Mutations in a minibinder against 7-carboxy-7-deazaguanine synthase

One arginine stands out on the surface of bacterial 7-carboxy-7-deazaguanine synthase: set in a loop among other basic residues, it meets a glutamate, a methionine and an aspartate from the first helix of a 74-residue minibinder.

Target sequence: MSLTTPAQRAADIAQERGTPEREERSWLRLTEIFFSIQGESSFAGMPCTFVRLSRCNLRCTWCDTTYSFKGGERTEIDDIISRLDAIGCKVVEITGGEPLLQRPVHTLMSRLCDLGYTVLIETSGSLDIAPIDDRVHVIMDLKAPGSGEVDKNLFANIAHLKPTDEVKFVLLNREDFDWAIATIEEHALLDRAQIIFSPVHGELSGHVLANWILESGKSIRLGLQIHKFLDVE

Starting binder sequence: NEEYDEIREMYEDMYDAYSSSPYFDEEQFEALLAEYKRAVARDNGVDPDNIEIVTYEADGRLYMVVLFKDEDDQ

Structure prediction before any mutation:
Amino acid sequence: MSLTTPAQRAADIAQERGTPEREERSWLRLTEIFFSIQGESSFAGMPCTFVRLSRCNLRCTWCDTTYSFKGGERTEIDDIISRLDAIGCKVVEITGGEPLLQRPVHTLMSRLCDLGYTVLIETSGSLDIAPIDDRVHVIMDLKAPGSGEVDKNLFANIAHLKPTDEVKFVLLNREDFDWAIATIEEHALLDRAQIIFSPVHGELSGHVLANWILESGKSIRLGLQIHKFLDVE
Amino acid sequence: NEEYDEIREMYEDMYDAYSSSPYFDEEQFEALLAEYKRAVARDNGVDPDNIEIVTYEADGRLYMVVLFKDEDDQ
């Protein structure tokens, strides 16, 4: 009987088994695909097909898509693309949970770009965005203190922002607003991407946030969730 | 089994995403690992304490191996 350490057991197994055959997977864990109106980016008001992937690494206090944190179905990338083609809308937003948790999402996005889709991804700033295909419009959600996840922001991502990208701040209150303004100034974000402030529905009125933006004198887009006003997904 | 395949998938996906991150949350991964053990144990009719999860890295990828202990510790 061996009293080996976990590290020694791992080394013994690696030597015994070598590199197991594991193909890069061709499927994603999918929560839903739906056709609706884009609600809160620079594409707001446009018809858009949404691909919501399962799982998230964050637990933001205001999240309204917690149903996507578990479950979903293994769905082949070919099948996802076939379903998108059947819908016929050439604007697709990849979202979730956190779509960057699933590495094959990069294959999906690049293939959609190759097929002439306009591809958006909504992702937190907590995971590395550098691998995302340059043709993809990135909507990066920087987490303000009210989310409870402010310490998870990976600010190294700012170096990878493109002029076509957007930085979204979801705001609960004035503390979040002041934090977002300070963050924009510290990182010169207005020089790097479009900036969107969205109020947490039911907690911060769009009217109040609009006035704060106007008082700031900064070129910041107010992102109301148009789809919630229209009672669509 | 669909139940523990989903948990394994989430563990591997999160581990790959966070393997070099300063934001690695060991408590969250330990909770996922415990959930996985229970699901595997239930499916195989064994005590979760008789299952060991070992991870190792090869070719820049992380691999997870489930070991079932038996009465003679083989």

That arginine is the target's Arg55, and it forms a positive patch with Arg25, Arg29 and Arg74. The binder's first helix also reaches the target's Leu101 and Leu127, while its strands lie against a target helix bearing Ala10, Ile13 and Ala14. All structures and changes in binding described here come from computation, not measurement. Each trial mutates the best binder so far, called the parent, and is compared with it.

Trial 1. The combination of Glu6Lys, Glu12Gln, Asp13Asn and Leu62Met is inferior to the parent by the score. In the parent, Glu6 hydrogen-bonds to the backbone of target Gly71, Glu12 pairs with target Arg22, and Asp13 forms salt bridges with target Arg25 and Arg55. Leu62 bonds to target Arg22 through its backbone. The variant cannot be placed reliably, so its contacts are unknown. Stripping negative charge from a helix that faces arginines is a likely cause, although no single mutation can be blamed.

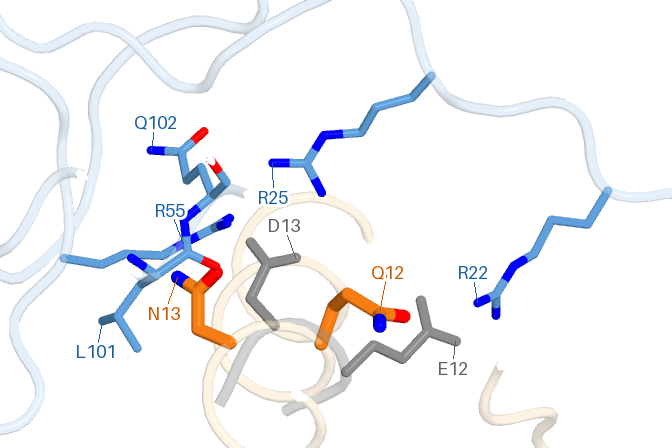
Asp13Asn and Glu12Gln, laid onto the parent's pose near target Arg22, Arg25 and Arg55, with old side chains gray, new ones orange and target residues blue. Here and below, any dashes link polar atoms that lie close in one sampled model; the text follows the consensus of the predictions, so the two can differ.

Trial 2. Tyr56Phe leaves the score essentially unchanged. On the binder's first strand, the tyrosine rests against target Ile13 and Ala14, whereas the phenylalanine rests against Ala10 and Ala14. Elsewhere, binder Arg61 gains a hydrogen bond to the backbone of target Glu23, while salt bridges to target Arg9 and Arg22 disappear. Either ring seems able to cover this nonpolar surface, and the parent keeps its tyrosine.

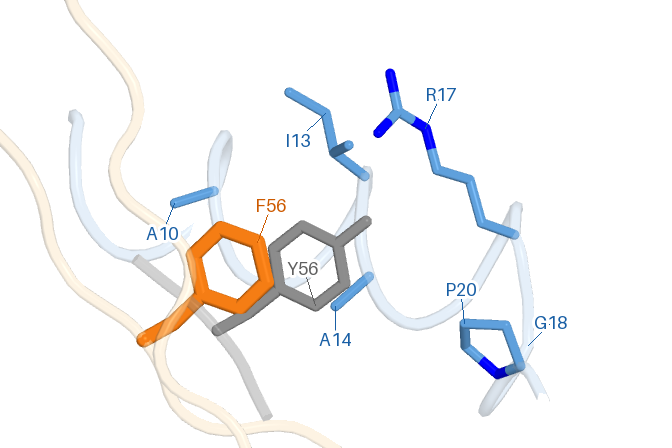
Tyr56Phe beside target Ala10, Ile13 and Ala14.

Trial 3. With Tyr23Arg, the binder scores about level with the parent. This loop tyrosine lies against target Lys152, Asn153 and Leu154. The arginine variant yields no dependable model of the complex, so contacts cannot explain why the score holds. The mutation is not kept.

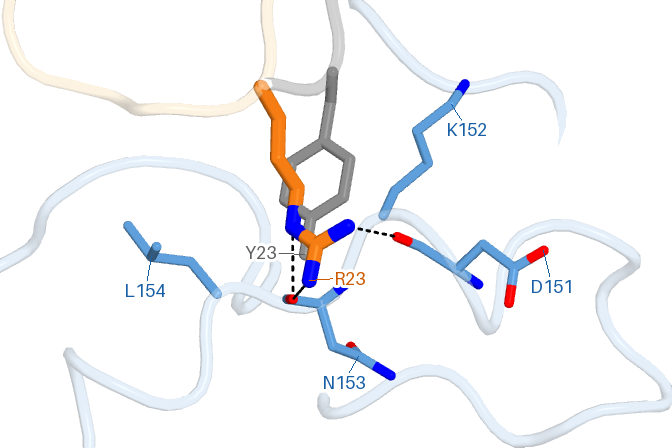
Tyr23Arg near target Lys152, Asn153 and Leu154.

Trial 4. Asp16Glu is superior by the score and becomes the new parent. The aspartate, on the first helix, only grazes target Arg22, but the glutamate forms a salt bridge with target Arg103. Its extra methylene presumably carries the same charge far enough to find a partner. The gain comes even though binder Arg8 now sits near the like charge of target Arg74.

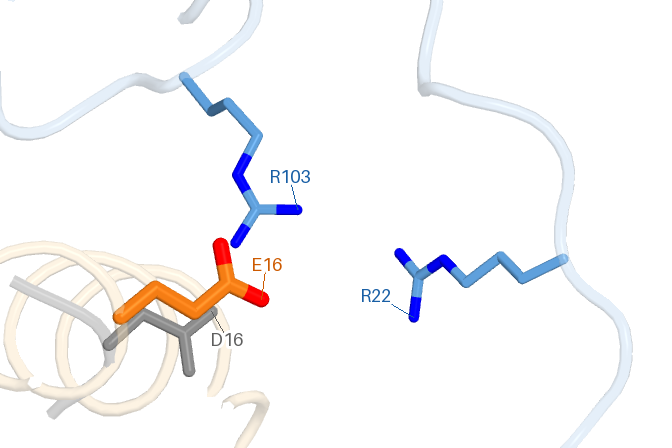
Asp16Glu with target Arg22 and Arg103.

Trial 5. Together, Glu6Lys, Glu35His, Glu52Arg and Tyr63Arg give a far inferior score. In the parent, Glu6 contacts target Arg29 and Gly71, Glu35 pairs with target Lys70, Glu52 pairs with target Arg9, and Tyr63 leans on target Pro20. No trustworthy pose emerges for the variant. Exchanging acids for basic side chains probably turns attraction into repulsion against this positive surface, but the share of each mutation is unresolved.

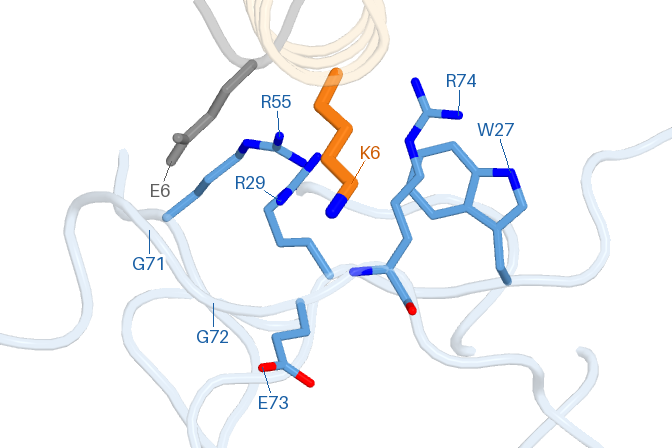
Glu6Lys, laid onto the parent's pose near target Arg29, Arg55, Gly71 and Arg74.

Trial 6. Glu6His alone is inferior by the score. It removes the carboxylate that lies against target Arg29 and hydrogen-bonds to the backbone of target Gly71, and the resulting complex is too uncertain to read. A bulkier, mostly neutral imidazole is presumably a poor substitute beside an arginine. This agrees with both variants that contain Glu6Lys and suggests that the position favors an acid.

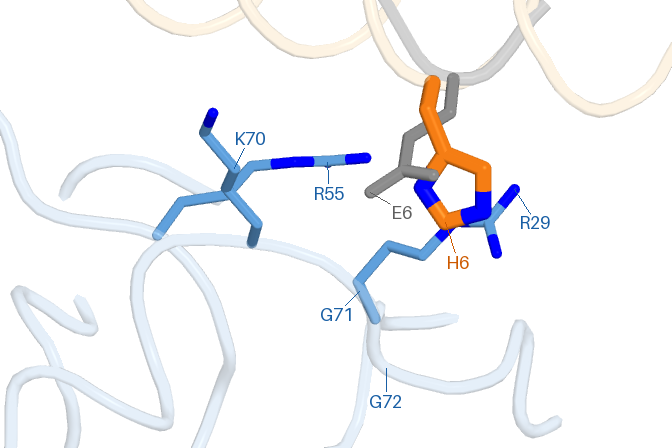
Glu6His near target Arg29, Arg55 and Gly71.

Trial 7. Leu32Arg proves far superior by the score and is carried forward. The leucine, on the second helix, has no consistent contact with the target. The arginine hydrogen-bonds to the backbone of target Asp151 and lies along target Lys152, despite their shared charge. The whole binder also shifts: its Ser21 gains a hydrogen bond to target Asp128 and its Glu9 settles against target Arg55, while its Glu6 and Tyr18 fit less closely against target Gly71 and Asn57, respectively. Binder Arg8 also leaves the vicinity of target Arg74. The improvement may therefore reflect the new pose as well as the arginine's own bond.

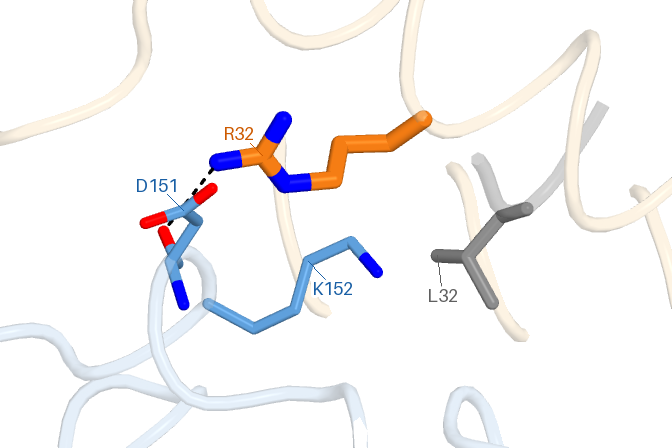
Leu32Arg with target Asp151 and Lys152, the old binder laid onto the new pose.

Trial 8. Ala39Tyr, Ala58Lys, Val65Tyr and Leu67Phe are jointly superior by the score, and all four enter the parent. On the second helix, Tyr39 keeps the alanine's contact with target Arg59, adds target Leu58 and hydrogen-bonds to target Glu149. On the second strand, Tyr65 covers target Ala10 and Ala14 where the valine met Ile13, and Phe67 adds target Ala10 to the leucine's contacts with Pro6 and Arg9. Lys58, like the alanine before it, only brushes the target. Elsewhere, binder Ser20, Val54 and Tyr56 gain contacts with target Arg103, Ala7 and Ala11, respectively. Broad rings plausibly suit a helix face whose alanines leave room for them, but this trial cannot assign credit.

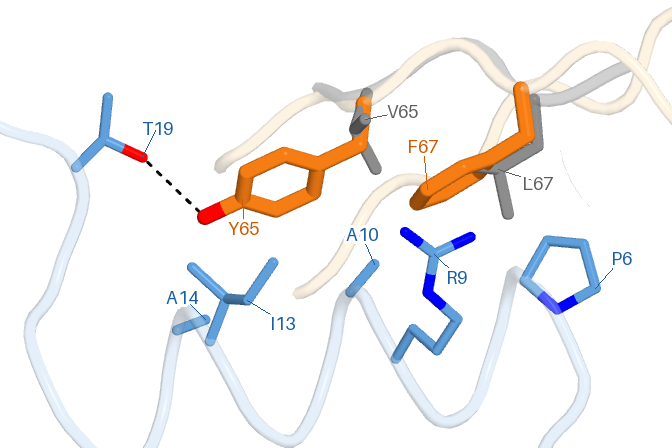
Leu67Phe and Val65Tyr beside target Pro6, Arg9, Ala10, Ile13 and Ala14.

Trial 9. Asn44Leu makes no appreciable difference to the score. Both side chains, on the second helix, rest against target Lys70. The contact apparently does not depend on the amide, and Asn44 stays.

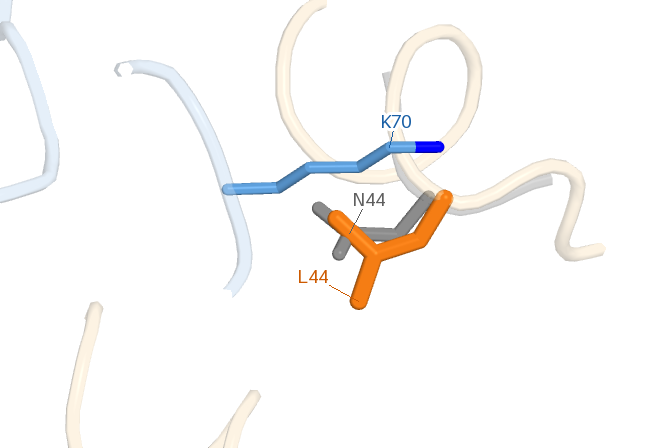
Asn44Leu next to target Lys70.

Trial 10. By the score, Tyr18Arg is far inferior to the parent. The tyrosine, on the first helix, hydrogen-bonds to target Asn57 while its ring lies against target Leu127. The variant has no reliable placement. A flexible, charged side chain probably cannot reproduce this pairing of a nonpolar face with a precisely held hydroxyl.

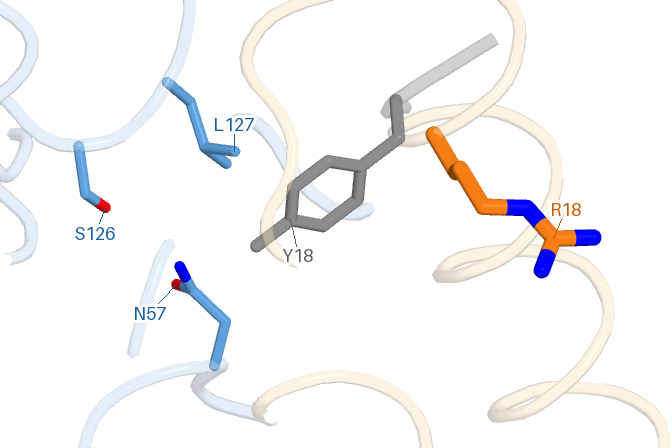
Tyr18Arg near target Asn57, Ser126 and Leu127.

Trial 11. Met14Phe is comparable to the parent by the score and is not adopted. The methionine, also on the first helix, touches target Leu101. The phenylalanine touches target Asn57 instead, and binder Ser20 loses its contact with target Arg103. The position seems to accommodate either hydrophobic shape.

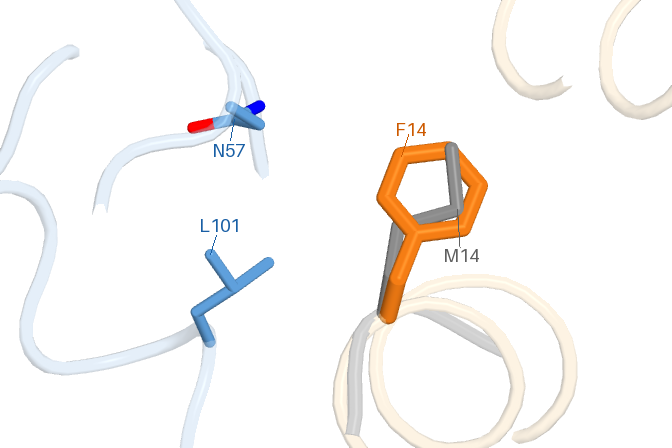
Met14Phe with target Asn57 and Leu101.

Trial 12. The score hardly moves with Val40Glu. The valine, on the second helix, makes no lasting target contact, and the glutamate merely skims target Arg59 without forming a salt bridge. Some contacts rearrange, with binder Met10 trading target Lys70 for Leu101 and binder Tyr36 leaving target Asn57. Proximity to an arginine is apparently not enough for an added acid to help, and Val40 remains.

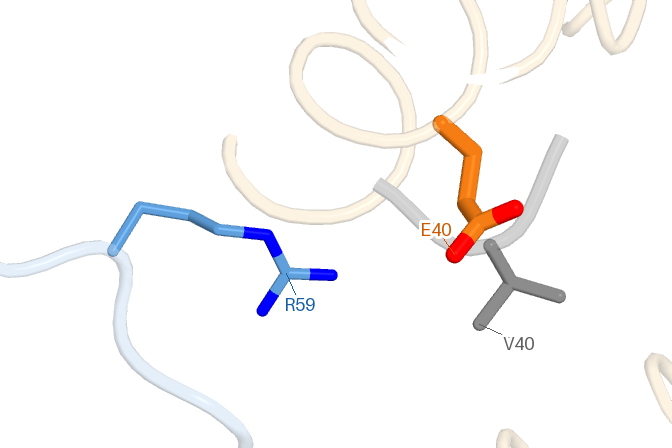
Val40Glu near target Arg59.

Trial 13. Glu35Asp scores on a par with the parent, which is retained. In the current pose, either acid on the second helix forms a salt bridge with target Lys152 while sitting near the like charge of target Glu149. The aspartate also nestles against the lysine. Length seems to matter little here, probably because the partner is already within reach.

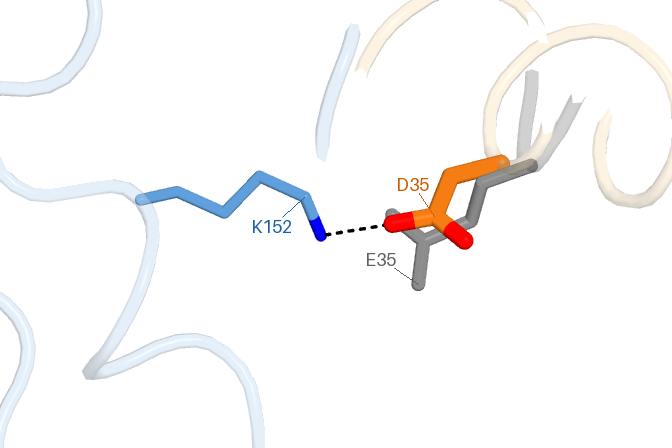
Glu35Asp beside target Lys152.

Trial 14. The variant carrying Tyr23Val, Arg32Ile, Asn44Glu and Phe67Leu is far inferior by the score. In the parent, Tyr23 now lies against target Asp128, Leu154 and Ala156 and hydrogen-bonds to target His160. Arg32 bonds to the backbone of target Asp151, Asn44 touches target Lys70, and Phe67 covers target Pro6, Arg9 and Ala10. The variant's pose is too uncertain to interpret. Losing Arg32 is a plausible contributor, given trial 7, but the other mutations may matter too.

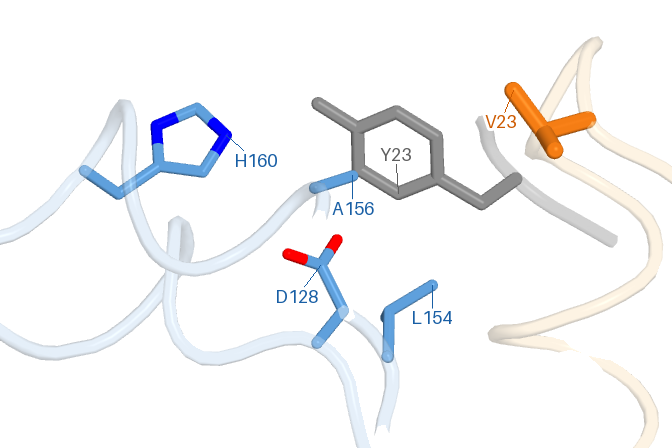
Tyr23Val, laid onto the parent's pose near target Asp128, Leu154, Ala156 and His160.

Trial 15. Tyr18Phe yields an inferior score. The ring still meets target Leu127, but the hydrogen bond to target Asn57 goes with the hydroxyl. Binder Ser20 and Asn44 also lose contact with target Arg103 and Lys70, respectively. Since phenylalanine costs less than arginine does in trial 10, both the ring and the hydroxyl appear to contribute.

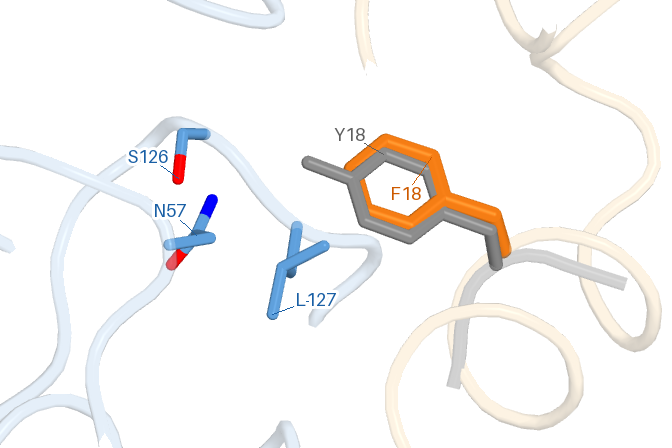
Tyr18Phe with target Asn57, Ser126 and Leu127.

Trial 16. Tyr39Asp is neither superior nor inferior by the score. The aspartate still touches target Arg59 but gives up the tyrosine's contact with target Leu58 and its hydrogen bond to target Glu149. Tyr39 stays in the parent, yet its replaceability hints that the gain in trial 8 owes more to the other mutations.

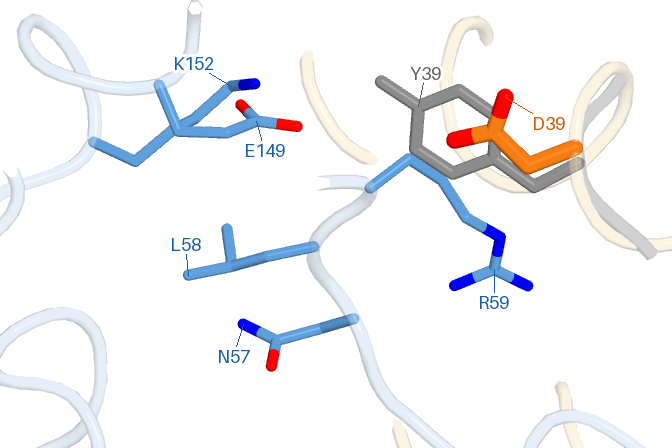
Tyr39Asp near target Leu58, Arg59 and Glu149.

Trial 17. Asp72Phe scores much like the parent and is not carried forward. Near the binder's C terminus, the aspartate's salt bridge with target Arg9 gives way to a ring lying against target Thr4, Thr5, Pro6 and Arg9. Binder Ser20 again loses contact with target Arg103. The added nonpolar contact may roughly offset the lost charge pair.

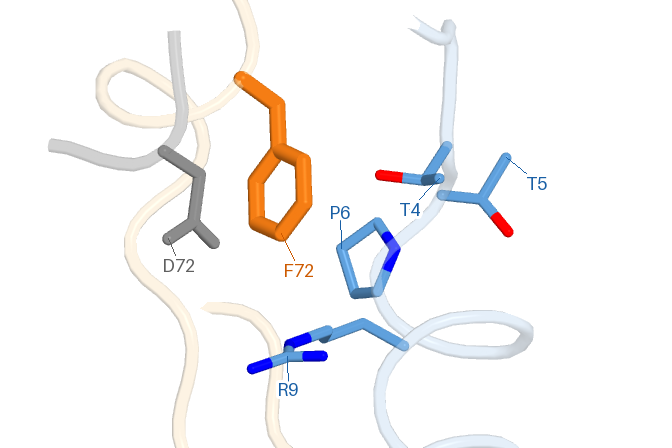
Asp72Phe beside target Thr4, Thr5, Pro6 and Arg9.

The best design overall is the one from trial 8, carrying Asp16Glu, Leu32Arg, Ala39Tyr, Ala58Lys, Val65Tyr and Leu67Phe. It is far superior to the starting binder by the score, and its interface is predicted with confidence.

Final binder sequence: NEEYDEIREMYEDMYEAYSSSPYFDEEQFEARLAEYKRYVARDNGVDPDNIEIVTYEKDGRLYMYVFFKDEDDQ

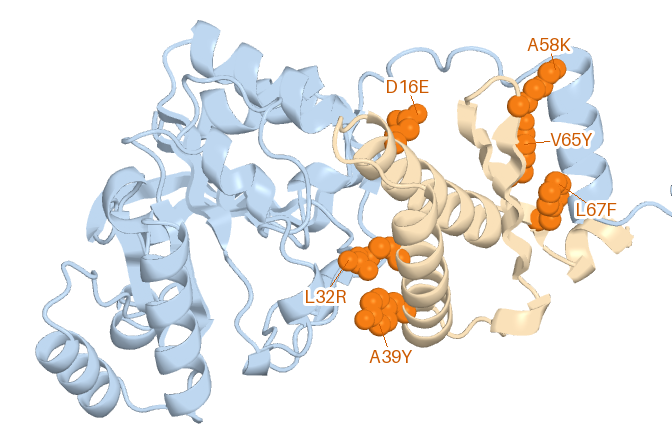
The whole final complex, with the target pale blue, the binder pale orange and side chains that differ from the start shown as orange spheres.

The predictions favor a binder whose first helix presents acids to the target's arginines. Binder Glu9 and Asp13 pair with target Arg55 and its neighbors, although neither is tested alone. Glutamate is preferred at binder position 6, by target Gly71, and at position 16, where it finally pairs with target Arg22 and lies against Arg103. Position 18 calls for tyrosine, with a ring for target Leu127 and a hydroxyl for target Asn57. At position 32, arginine reaching the backbone of target Asp151 gives the largest predicted gain from a single mutation.

On the strands, the models favor aromatic cover for the target helix from Pro6 to Ala14, though the evidence for binder positions 65 and 67 comes only from combined mutations. Binder positions 14, 35, 39, 40, 44, 56 and 72 tolerate the substitutions tried. The changes to avoid, according to the predictions, are replacing the acids that face the basic patch with neutral or positive side chains, and removing either the ring or the hydroxyl of binder Tyr18.